Q: The target is the bacterial heat shock protein Hsp20: MEDFDPANKIVLVHGIISDKIGKLIDYSEKMKRSISETSIPLMDIIDTGENLEIFAELPGVKLDDFNVLLYEEYLIIEGNKIADKPDCKVTFFRMERTFTPFRRIVRLPHEVDESDISAKLKDGVLIIKIKRK

The starting nanobody, numbered sequentially along its chain: QVQLAESGGGLVQAGGSLRLSCAASGRTDLIAEMGWFRQAPGKERDFVAGISMARGRKYYADSVKGRFTITRDNYKNTLYLQMDSLKPEDTAVYYCKGILIDPELYTISEVWGQGTLVTVSS

All structures and binding effects here are computed, not measured.

Would R to V at position 55, in CDR2, hurt how this binder sticks to the target?

A: Yes, it's predicted to hurt badly. R55 hydrogen-bonds to the backbone of the target's E72 and forms a salt bridge with its E114. Valine's short, uncharged side chain can do neither, which may be why the variant has no reliable placement. The starting design remains the current lead.

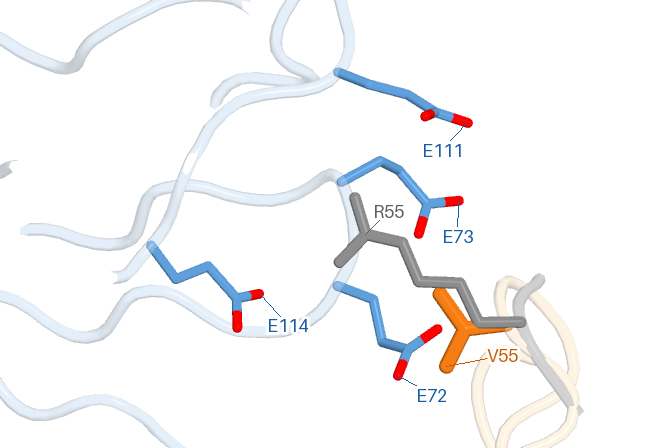
R to V at position 55, overlaid on the earlier pose near target E72 and E114, with the old side chain gray, the new orange and target residues blue. These views use one predicted model apiece and draw its polar contacts as dashes; the text follows the consensus of the predictions, so the two can differ.

Q: Suppose the current lead acquires G to R at position 35, R to S at 55 and R to T at 57. Which way does binding move?

A: Sharply downward, most likely, with no dependable pose. G35, in CDR1, has no steady contact, but the CDR2 arginines supply salt bridges, R57 pairing with the target's E72 and E114. Losing these charges is a plausible cause, though the swaps aren't separated.

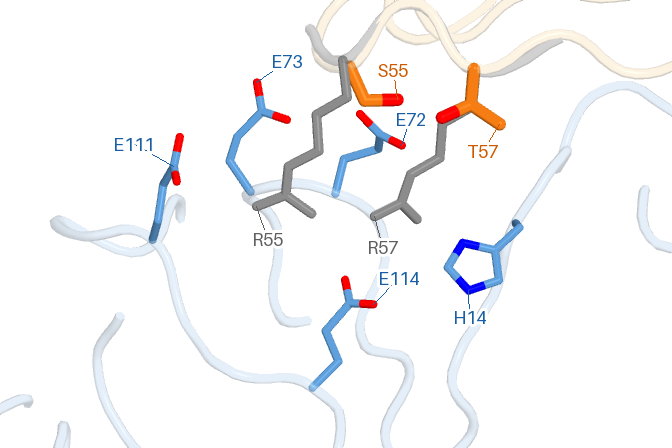
R to S at position 55 and R to T at 57, overlaid on the earlier pose near target H14, E72 and E114.

Q: With S to G at position 109, in CDR3, does the binder become less sticky?

A: No, it's predicted to be about equally sticky. Serine has no consistent partner and glycine only grazes the target's I25, so little changes. The swap isn't kept.

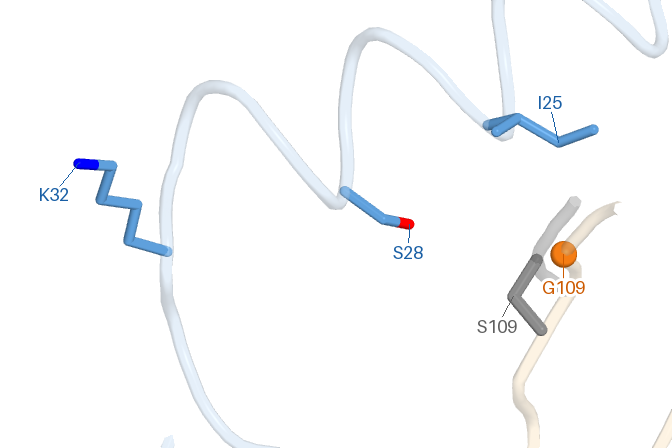
S to G at position 109, near target I25, S28 and K32.

Q: Would R to P at position 57, D to L at 102 and S to D at 109 hurt?

A: Yes, a large loss is expected, and no convincing complex emerges. In CDR3, D102 only brushes the target's I105 and S109 contributes little contact. R57 is the natural suspect, since proline can't replace its salt bridges and restricts the backbone, but any of the swaps could contribute.

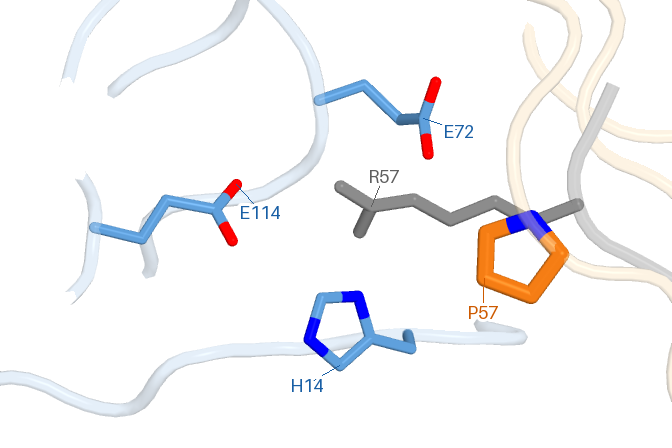
R to P at position 57, overlaid on the earlier pose near target H14, E72 and E114.

Q: Where does binding go with R to K at position 55, I to M at 99 and D to L at 102?

A: Downward, most likely. Lysine keeps the salt bridge to target E114 but sits near the target's like-charged K133. In CDR3, M99 extends isoleucine's contact with target I16 to I17 and I25, while L102 finds no partner. The binder's P103 loses target Y74, and its Y106 trades I40 and R104 for I35. Keeping the charge at 55 doesn't suffice in this combination.

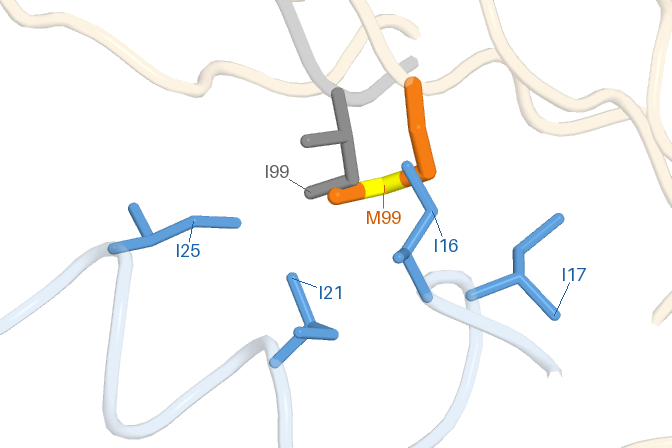
I to M at position 99, near target I16, I17 and I25.

Q: Does A to S at position 54, in CDR2, make the binder less sticky?

A: No, predicted binding is about the same. Alanine skims the target's E72 and E73, and serine's hydroxyl adds a hydrogen bond to E73. The binder's I108 loses its backbone bond to target S28, perhaps offsetting that. The current lead stands.

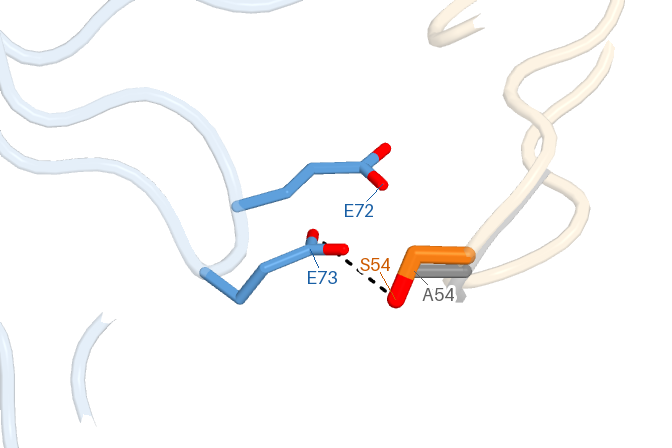
A to S at position 54, near target E72 and E73.

Q: Would Y to H at position 106, in CDR3, hurt?

A: No, it should help, according to the prediction. Tyrosine lies against the target's I40, R104 and I105, its backbone bonded to R103. Histidine touches all of these and hydrogen-bonds to the I105 backbone instead. A smaller polar side chain may fit this strand better. This variant becomes the current lead.

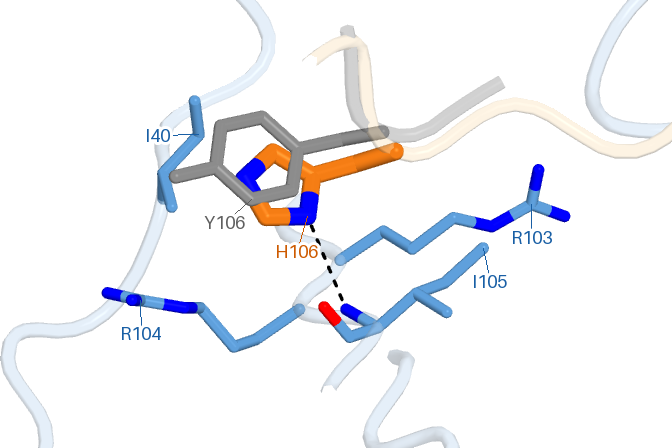
Y to H at position 106, near target I40, R103, R104 and I105.

Q: If the current lead acquires E to D at position 33, in CDR1, which way does binding move?

A: Probably nowhere; it stays flat. Like glutamate, aspartate rests against the target's G15 and I16 and hydrogen-bonds to Y71 and the I16 backbone. It sits near the target's negative E72, but the shorter acid seems to do the same job. E33 stays.

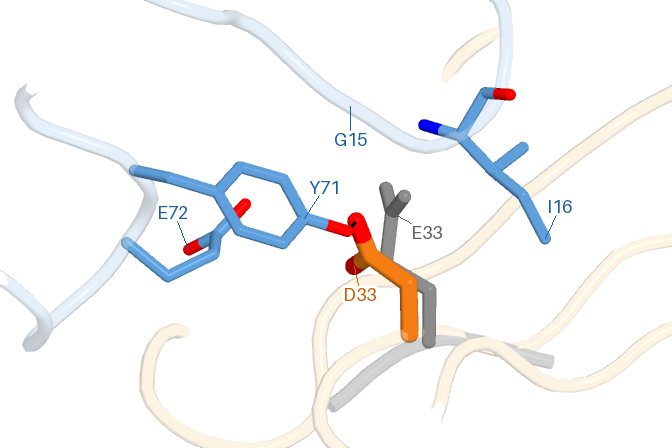
E to D at position 33, near target G15, I16, Y71 and E72.

Q: With Y to T at position 59, in CDR2, is the binder less sticky?

A: No, it's modelled as about equally sticky. The tyrosine ring leans on the target's G15 and threonine has no lasting contact, suggesting the ring adds little in this design. The swap is left behind.

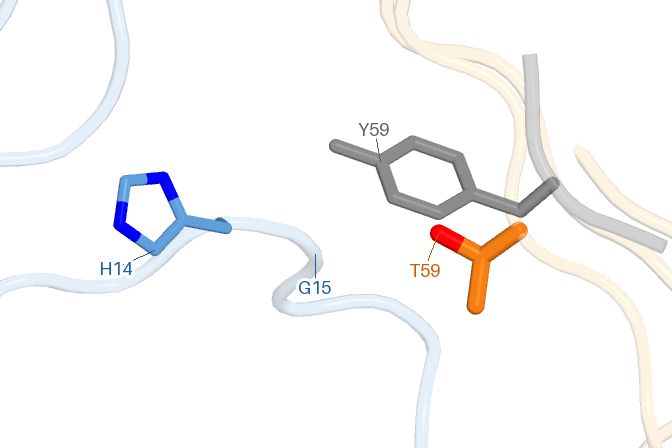
Y to T at position 59, near target H14 and G15.

Q: Would E to A at position 33, M to R at 53 and H to Y at 106 hurt?

A: Yes, they're predicted to hurt greatly. Alanine touches the target's I16 and I17 but loses glutamate's hydrogen bonds. In CDR2, where methionine had no partner, R53 bonds to target E73 and Y74 but approaches the positive R107. Tyrosine gives up the bond to target I105, undoing the earlier gain. The new salt bridge to E73 apparently can't compensate, though the blame can't be divided.

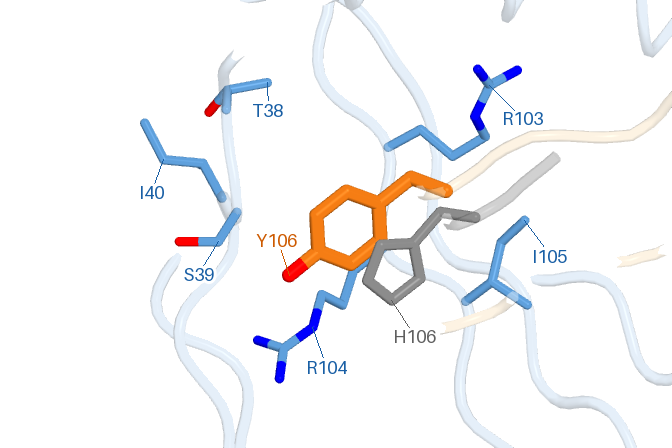
H to Y at position 106, near target T38, R103, R104 and I105.

Q: Which direction does binding take with I to P at position 101, in CDR3?

A: Neither, most likely. Proline keeps isoleucine's contact with the target's Y71 and Y74, so either nonpolar side chain seems to suit these rings. Binder positions 101, 106 and 108 lose packing with target I105, while A32 and I99 pick up Y71. I101 is retained.

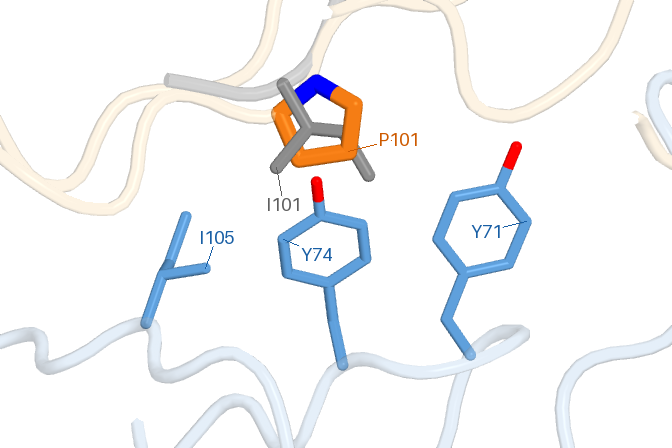
I to P at position 101, near target Y71, Y74 and I105.

Q: Does S to T at position 52, in CDR2, make the binder less sticky?

A: No, it's predicted to become stickier. In the current lead, serine hardly reaches the target's E72, whereas threonine hydrogen-bonds to it and sits against it. The extra methyl may hold the hydroxyl in place. Although the binder's R57 loses its bond to target H14, this variant becomes the current lead.

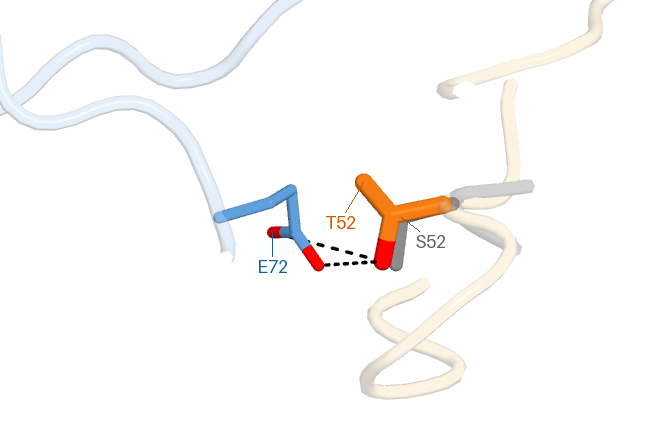
S to T at position 52, near target E72.

Q: Would Y to F at position 59, H to Q at 106 and S to Y at 109 hurt?

A: No, together they're expected to help. F59 adds the target's G15 to tyrosine's contact with H14. Q106 preserves histidine's packing and its bond to the target's I105 backbone. Y109 reaches target K30, where serine only grazed I25. The pose also shifts, and the binder's E33 gains a bond to the backbone of target I17. No single swap can take the credit, and all three enter the current lead.

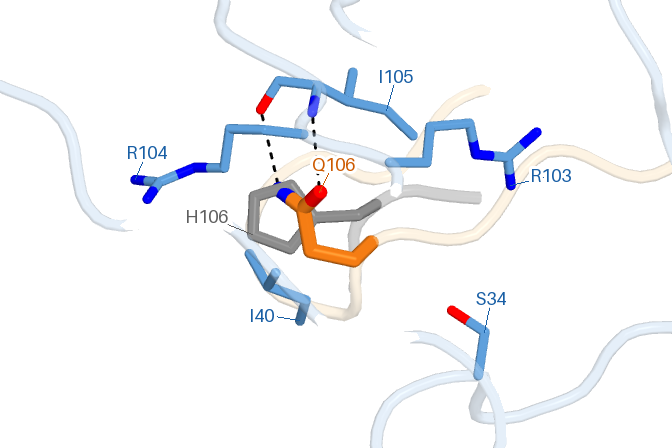
H to Q at position 106, near target I40, R104 and I105.

Q: If the current lead acquires A to M at position 32, in CDR1, where does binding move?

A: Downward, most likely. Alanine only brushes the target's Y71 and Y74, while methionine presses against both. That looks favorable, so the contacts don't explain the loss. A32 stays.

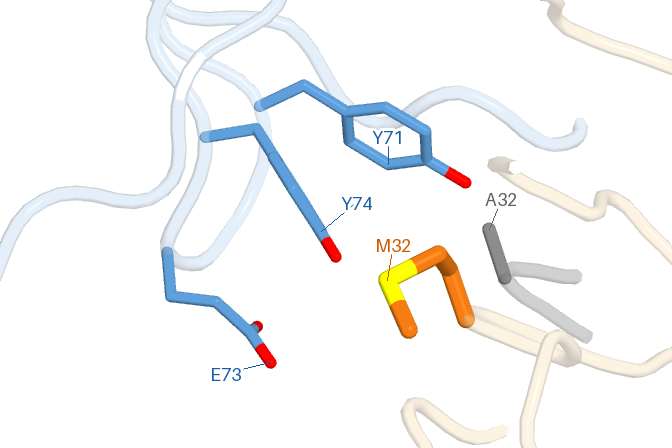
A to M at position 32, near target Y71 and Y74.

Q: With A to K at position 54, R to H at 57 and E to Y at 110, is the binder less sticky?

A: Yes, it's predicted to be less sticky. K54 keeps alanine's backbone bond to target E72 and also touches E73. In CDR3, position 110 moves from target Y27 to I25. H57 hydrogen-bonds to target H14 but loses the salt bridges to E72 and E114. Histidine is mostly uncharged, a plausible but unisolated cause. The current lead is unchanged.

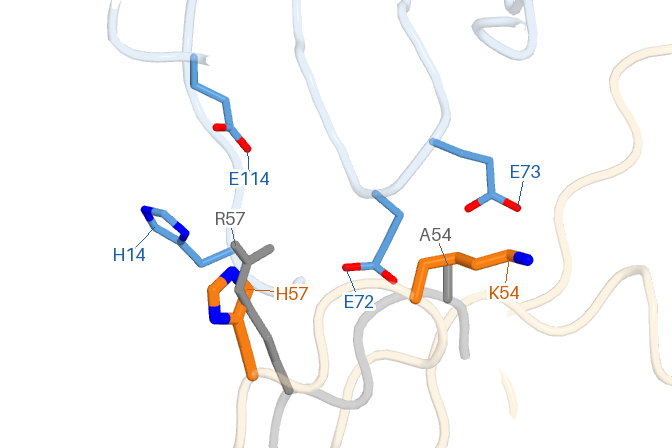
R to H at position 57 and A to K at 54, near target H14, E72, E73 and E114.

Q: Would E to Y at position 33, G to K at 35 and T to S at 52 hurt?

A: Yes, a severe loss is predicted, with no trustworthy pose. Tyrosine replaces the acid that bonds to the target's I16, I17 and Y71. Lysine adds bulk where glycine just meets target I17, and serine reverses the earlier gain at target E72. Each could contribute, and none is kept.

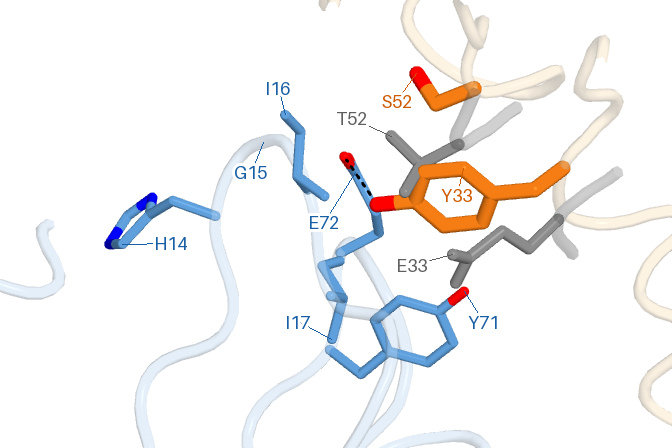
E to Y at position 33 and T to S at 52, overlaid on the earlier pose near target I16, I17, Y71 and E72.

Q: Which design is best overall?

A: The current lead, with T52, F59, Q106 and Y109. It is predicted to bind far better than the start, through a confidently modelled interface.

Its sequence: QVQLAESGGGLVQAGGSLRLSCAASGRTDLIAEMGWFRQAPGKERDFVAGITMARGRKFYADSVKGRFTITRDNYKNTLYLQMDSLKPEDTAVYYCKGILIDPELQTIYEVWGQGTLVTVSS

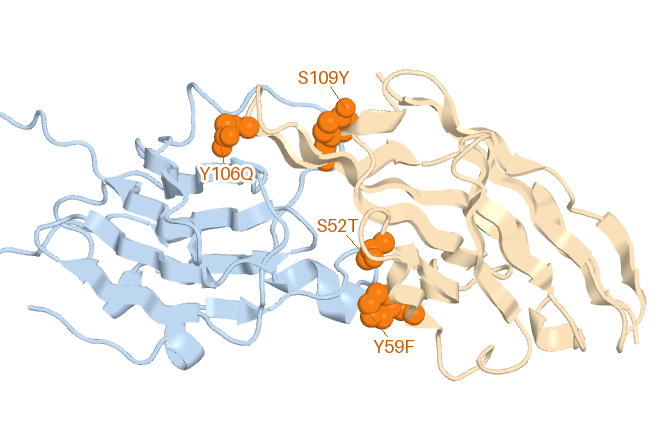
The final complex, with the target pale blue, the binder pale orange and side chains that differ from the start as orange spheres.

Q: What does this target want from a binder?

A: The predictions favor a CDR2 matched to the target's acidic E72 and E114, with arginines at 55 and 57 and threonine at 52. They favor an acid at binder position 33, bonding to target Y71 and the backbone around I16. At 106, histidine or glutamine can bond to the target's I105 backbone.

Nonpolar contacts complete the modelled interface. The binder's F37, F47 and I99 meet target I17, while its I101 and P103 meet Y74. Binder positions 54, 59, 101 and 109 each tolerate a single swap.

The predictions argue against valine at 55, methionine at 32 and a return to tyrosine at 106. Removing R57, removing the acid at 33 or placing a long basic side chain at 35 also looks risky, though those swaps appear only in combinations.